Q: What is the starting design, and how does it sit on its target?

The target, a glycoside hydrolase family protein from Enterobacterales: TQQQVDILVKVPFDDKTKASLYSFTFNVGTSAFARSTLLKKLNAGDQYGACEEMKRWVYAGGSVWRGLVSRRDAESALCHGNL

The binder, a 94-residue minibinder: SRREALRRFLERAERLYRFYAREYERSGRSPELERLLDYLEVAISYAREELPPFPDYEDGYGQVRYRPEQVERALSSAEELRELREMFEEIMRQ

A model of the two together, with the target as the first chain:
């Protein structure tokens, strides 16, 4: 997972953002990450927008789950450098 | 059939989720029950993606699709889920 994220991200990113992306990608999968608007925004230099895109990834099996909402909020905060 | 076994698995997982969700609210949101609900989410979400009617998602939102090894790991993480894990392993052997 970490190697795949490192290959896909074309811009520099700090350790907190790395940890967030690794956690996110481990959960949603590298294929989903590779196709994501999150990655497109990140590679376009829009880190703020990329970190906000994480919050959209809360559906599984057709439902929103509180555990995913909570996890995404934490991952987004870390992505922004706030944790 | 495999589909029938998966429906029984989903029904069982959903009943457990409803039971533990009530316990979670009654207990003052115990961290142990919170984790148990998270494990059940993984199993339920996986099964729903494998059975008709297949889920619809709102445009603009990302969707998590769990892999079988994630389901196995989740169901192996609590003794309360042993029956579900055994059901899942049997389904996966088919």

A: All structures and binding changes here are computed by a model, not measured. The binder's helix 2 lies along a target loop: E41 and I44 rest against target W65, as does Y17 from helix 1, while S45 and R48 make hydrogen bonds nearby. Binder E34 and D38 form salt bridges with target R66. A long binder loop meets target R56 and Y59 through G62, and Q70 in helix 3 reaches target N27.

Each variant edits the binder's incumbent, its best version so far, and replaces it only by improving on it.

Q: What do E41I in helix 2 and Y57D in the long loop do?

A: They are expected to reduce affinity sharply. Binder E41 lay against target W65 and L68, and Y57 covered target Y59 through G62. The variant cannot be placed reliably, so its contacts and each edit's share are unknown.

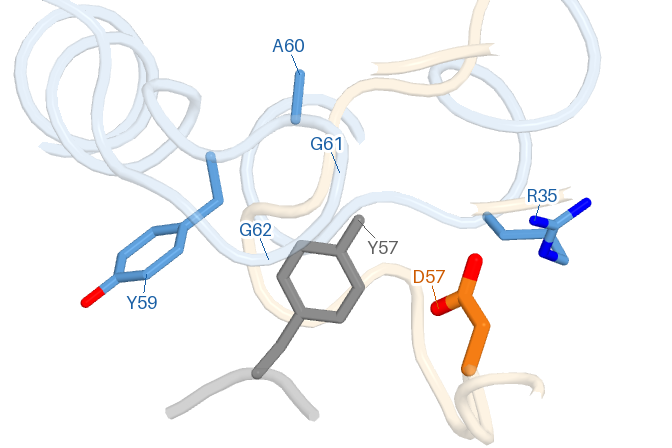
Y57D laid onto the earlier pose near target Y59 through G62, with the old side chain gray, the new one orange and target residues blue. Throughout, dashed lines are the polar contacts of just the one model drawn; the discussion ignores those that don't recur across predictions.

Q: And S45D in helix 2 with Y61N in the loop?

A: A large drop in affinity is predicted, with no dependable pose. Binder S45 hydrogen-bonded to target W65 and the A60 backbone, and Y61 leaned on target Y59. A larger, charged aspartate may fit poorly in serine's place, though the edits are not separated.

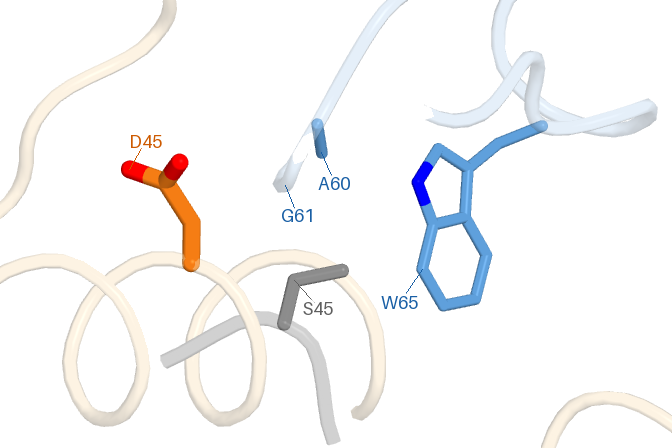
S45D beside target A60, G61 and W65.

Q: What about A21S in helix 1, Y39N in helix 2, and P53G and Y61G in the loop?

A: These are expected to enhance affinity, and the variant becomes the incumbent. Only Y61 had a lasting contact, with target Y59; its replacement just grazes target R56. Binder F54 settles against target G61 and G62, and E49 gains a hydrogen bond to the G61 backbone, while P55 and Y57 lose contacts. The glycines may let the loop resettle, but no single edit can be credited.

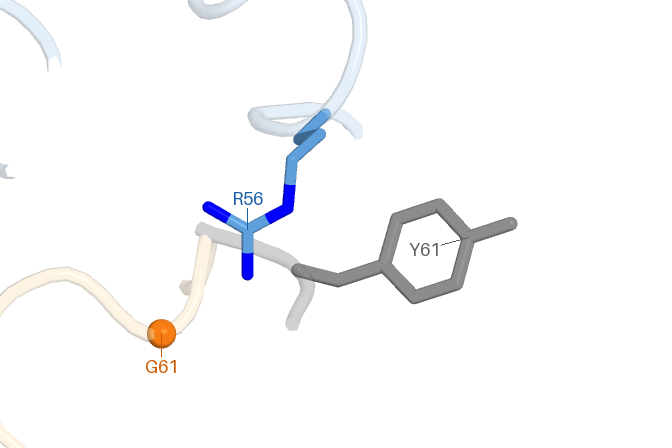
Y61G near target R56, with the old binder laid onto the new pose.

Q: How does R48H in helix 2 fare with the loop edits F54Q, G60E and V64M?

A: Predicted affinity falls steeply, and the pose is uncertain. Binder R48 hydrogen-bonded to target G61 and S63, F54 covered target G61 and G62, and G60 bonded through its backbone to target R56. Binder V64 nestled against target V28 and L68 and paired backbones with target Y59. Any of these changes could be responsible.

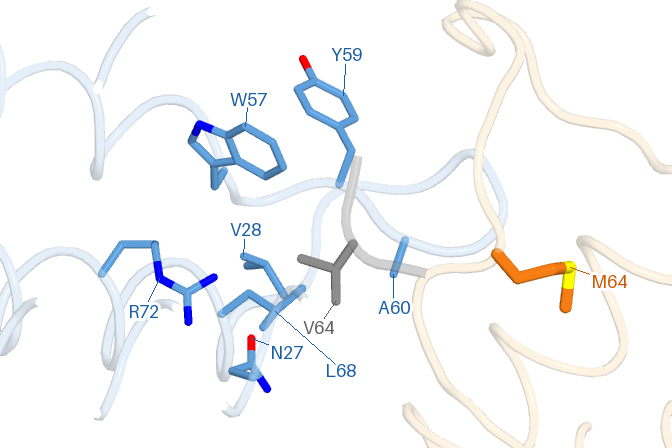
V64M laid onto the earlier pose near target V28, Y59 and L68.

Q: What of E49D in helix 2 and R85K in helix 4?

A: Affinity is expected to hold steady. The shorter aspartate loses the hydrogen bond to target G61, and position 85 stays clear of the target. Binder F54 and Q63 also lose their contacts with the target loop, apparently at little cost.

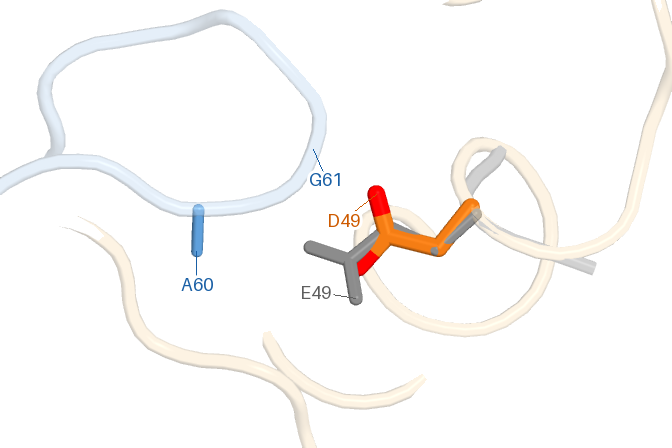
E49D beside target A60 and G61.

Q: And E41L with Q70M in helix 3?

A: The pair is expected to reduce affinity greatly. Leucine still touches target W65, but methionine cannot make glutamine's hydrogen bond to the target N27 backbone. Binder S45 also loses its bonds to target A60 and W65. Nonpolar contact seems a poor substitute for this polar network.

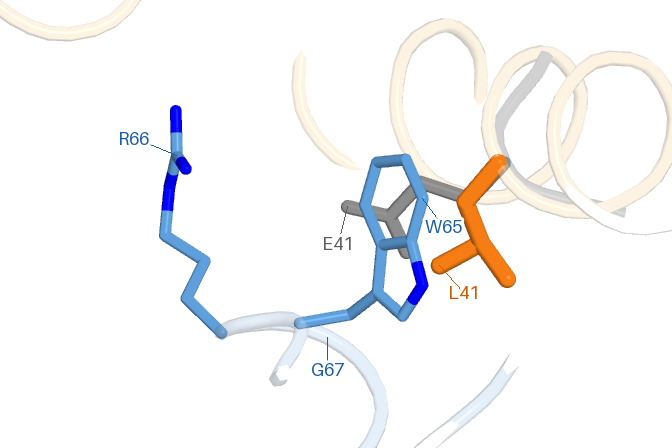
E41L beside target W65, R66 and G67.

Q: What happens with R48H and the loop edit D59S?

A: No real change in affinity is predicted. Histidine gives up arginine's hydrogen bonds to target G61 and S63, and serine gives up the salt bridge to target R35. Both interactions look dispensable here, so R48H alone is unlikely to explain the earlier drop.

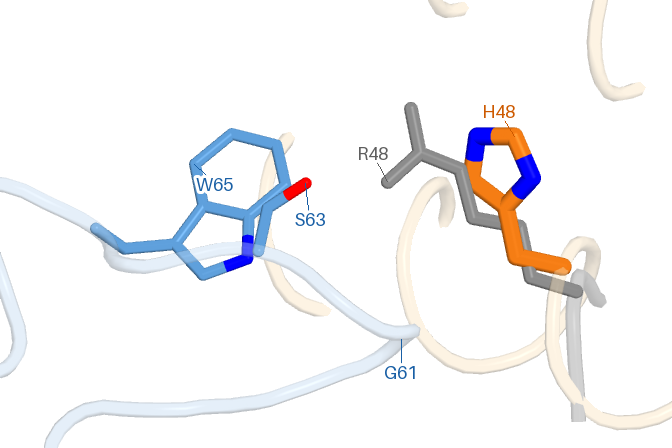
R48H beside target G61, S63 and W65.

Q: How about E34W, D38Q and E41M in helix 2, plus F54N?

A: This variant is expected to reduce affinity. Both acids lose their salt bridges to target R66, although binder E25 forms one instead. Tryptophan lies against target R66 and G67, methionine against target W65 and L68, and N54 leaves the target. Binder S45, R48 and Q70 lose hydrogen bonds to the target backbone, which the added nonpolar contact apparently does not repay.

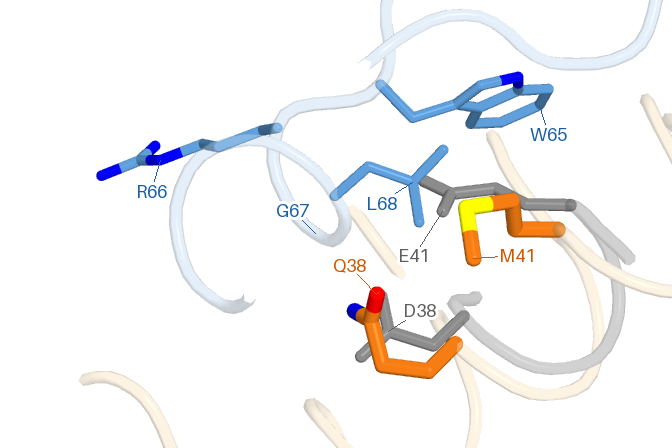
E41M and D38Q near target W65, R66, G67 and L68.

Q: What do the loop edits Y57E and G62P do?

A: Together they are expected to enhance affinity, giving a new incumbent. Binder Y57 by now only brushed target G62, and glutamate makes no lasting contact. Proline trades glycine's backbone bonds with target V58 and Y59 for a seat against target R56 and W57, and binder Q70 gains a bond to the target F26 backbone. The proline ring may stiffen the loop while adding nonpolar contact, though its effect is not isolated.

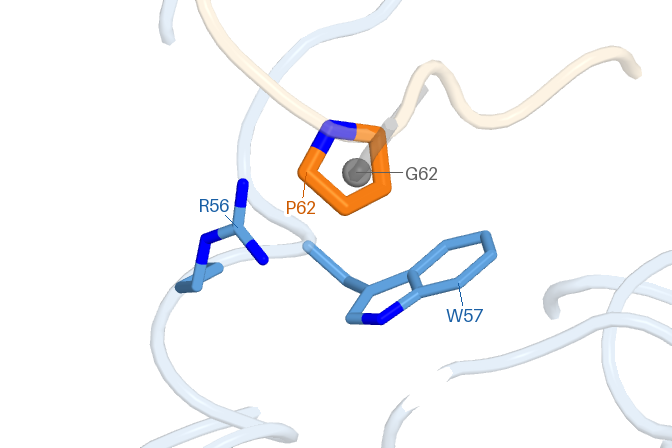
G62P beside target R56 and W57.

Q: And E34G with I91V in helix 4?

A: Modelled affinity stays about level. Glycine drops the salt bridge to target R66, binder Q70 loses its bond to target F26, and position 91 is off the interface. Binder D38 remains, which may make E34 redundant.

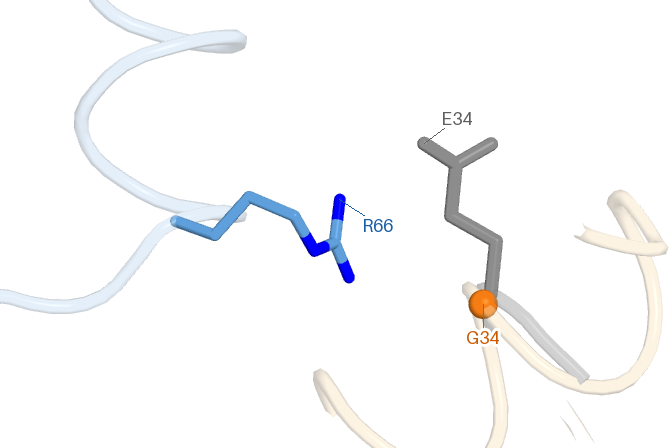
E34G beside target R66.

Q: What about E41H and I44T in helix 2, with Q63F and R67A in the loop?

A: Expect a much lower affinity; the model finds no trustworthy placement. Binder E41 and I44 both lay against target W65, Q63 rested on target Y59, and R67 skimmed target F26, V28 and G29. Disturbing the cover over the tryptophan is one plausible cause.

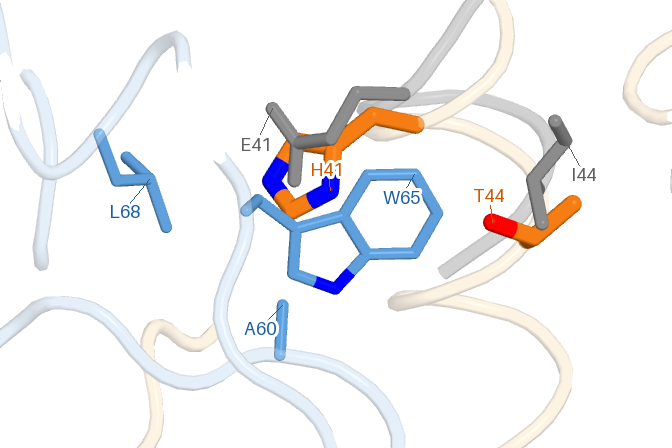
E41H and I44T near target A60, W65 and L68.

Q: And E34D, E41V and R48V, with Y66L in the loop?

A: These are expected to reduce affinity severely, leaving the pose unresolved. Binder E34 paired with target R66, R48 bonded to target G61 and S63, and Y66 touched the target only lightly. Since 34 and 48 have tolerated other changes, suspicion falls on short, branched valine replacing E41 against target W65 and L68.

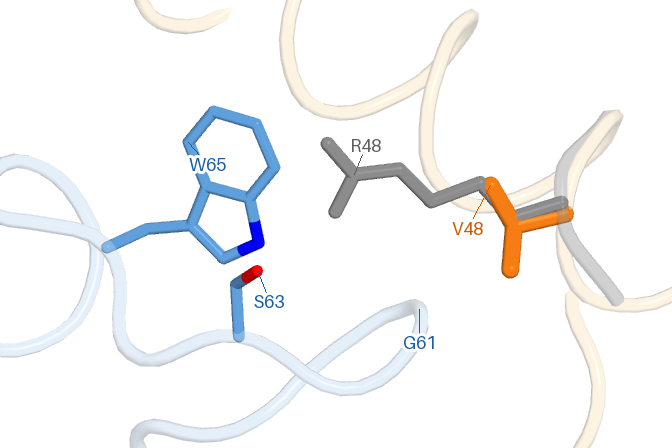
R48V laid onto the earlier pose near target G61, S63 and W65.

Q: What comes of F9L in helix 1 and M87L in helix 4?

A: Affinity is expected to be essentially unchanged. Neither position holds a contact with the target before or after, and both stay hydrophobic.

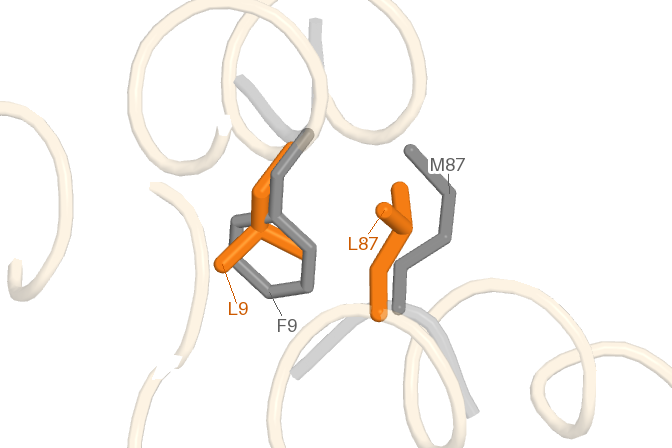
F9L and M87L, with no target residue close enough to draw.

Q: How do A5L in helix 1, S45G, F54Y and P62I fare?

A: The prediction is a major loss of affinity, without a reliable pose. Glycine removes the hydroxyl that bonded to target A60 and W65, and may loosen helix 2. Isoleucine replaces the ring that sat against target R56 and W57, and tyrosine adds a hydroxyl to the ring over target G61 and G62. Binder A5 was off the interface.

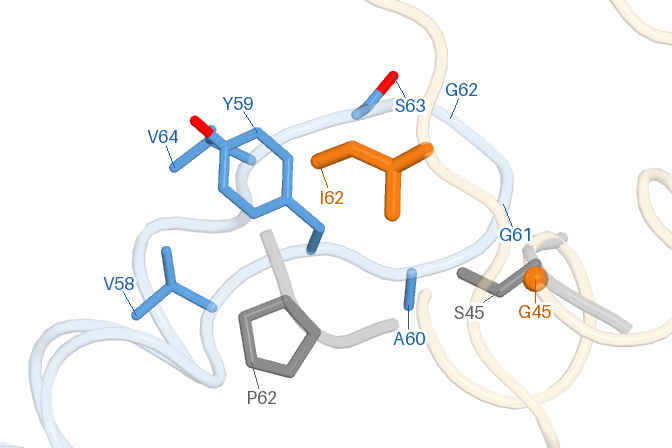
P62I and S45G laid onto the earlier pose along target V58 through V64.

Q: And E41L, E49R, P62A and Q63E?

A: They are expected to reduce affinity substantially. Leucine keeps the contacts with target W65 and L68, and alanine those with target R56 and W57. Binder E63 even adds hydrogen bonds to target G61 and G62. However, R49 leaves target G61, and binder Q70 loses its bonds to target F26 and N27. The earlier E41L variant also lacked the N27 bond, so that loss or the leucine may matter.

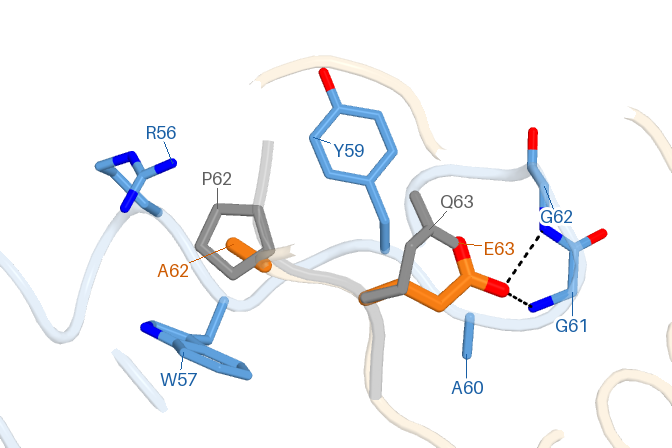
Q63E and P62A near target R56, W57 and Y59 through G62.

Q: What about E49D with M87L?

A: Predicted affinity hardly moves. Aspartate again loses the bond to target G61, binder F54 again leaves target G61 and G62, and position 87 remains off the interface.

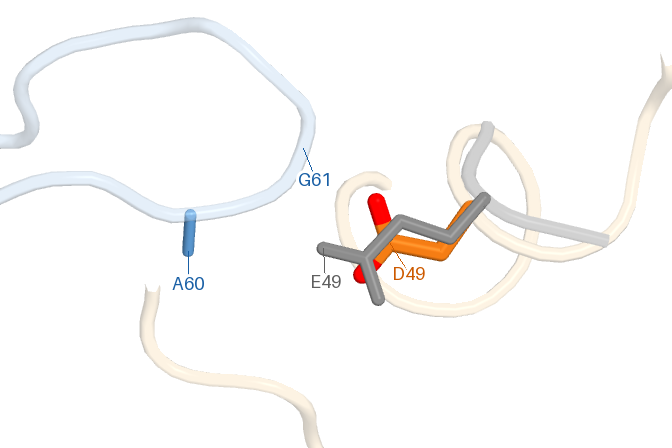
E49D near target A60 and G61.

Q: And R48K, F54Y and Y66N, with R73V in helix 3?

A: A steep decline in affinity is expected, and no pose is convincing. Binder R48 and F54 met the target loop around G61, while Y66 grazed target N27, A60 and L68, and R73 grazed target F26. These contacts are light or previously looked dispensable, so they do not explain the result.

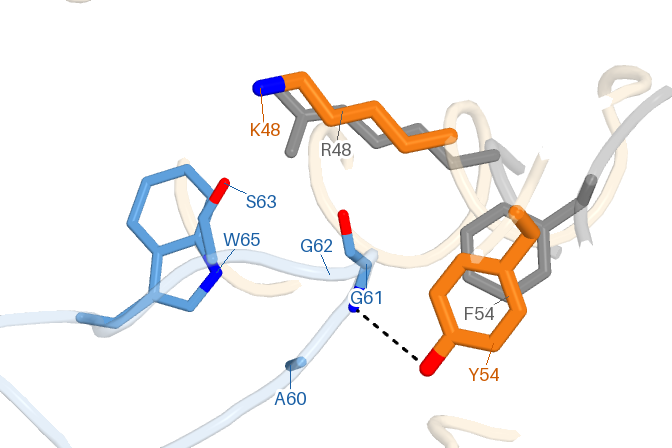
F54Y and R48K near target A60 through S63 and W65.

Q: Which design comes out best overall?

A: The incumbent carrying A21S, Y39N, P53G, Y57E, Y61G and G62P. It is expected to enhance affinity greatly over the start, and its predicted interface is confident.

Its sequence: SRREALRRFLERAERLYRFYSREYERSGRSPELERLLDNLEVAISYAREELPGFPDEEDGGPQVRYRPEQVERALSSAEELRELREMFEEIMRQ

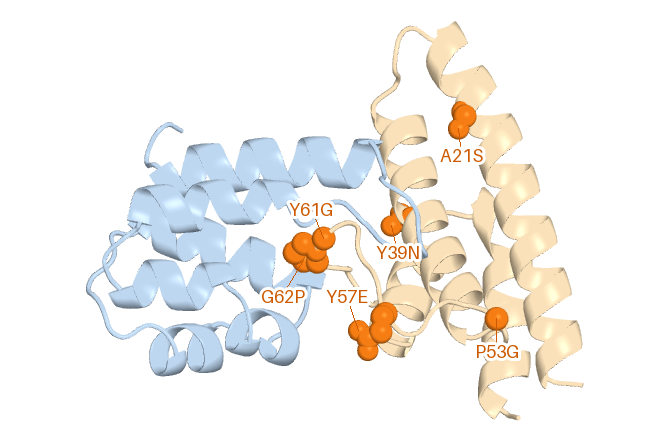
The final complex, with the target pale blue, the binder pale orange and side chains that differ from the start as orange spheres.

Q: What does this target want from a binder?

A: The predictions favor covering target W65 with binder Y17, E41 and I44, with a small hydroxyl at 45 bonding to target A60 and W65. They favor glutamine at 70 for the backbone of target N27, and an acid near target R66. In the binder's loop, they favor glycines at 53 and 61, proline at 62 against target R56 and W57, and V64 pairing backbones with target Y59.

Binder positions 34, 48, 49 and 59 tolerate some substitutions, as do the remote 9, 85, 87 and 91. The predictions argue against replacing E41, S45 or F54, or giving up Q70's hydrogen bonding for nonpolar bulk. Every such variant has lower modelled affinity, though each also carries other edits.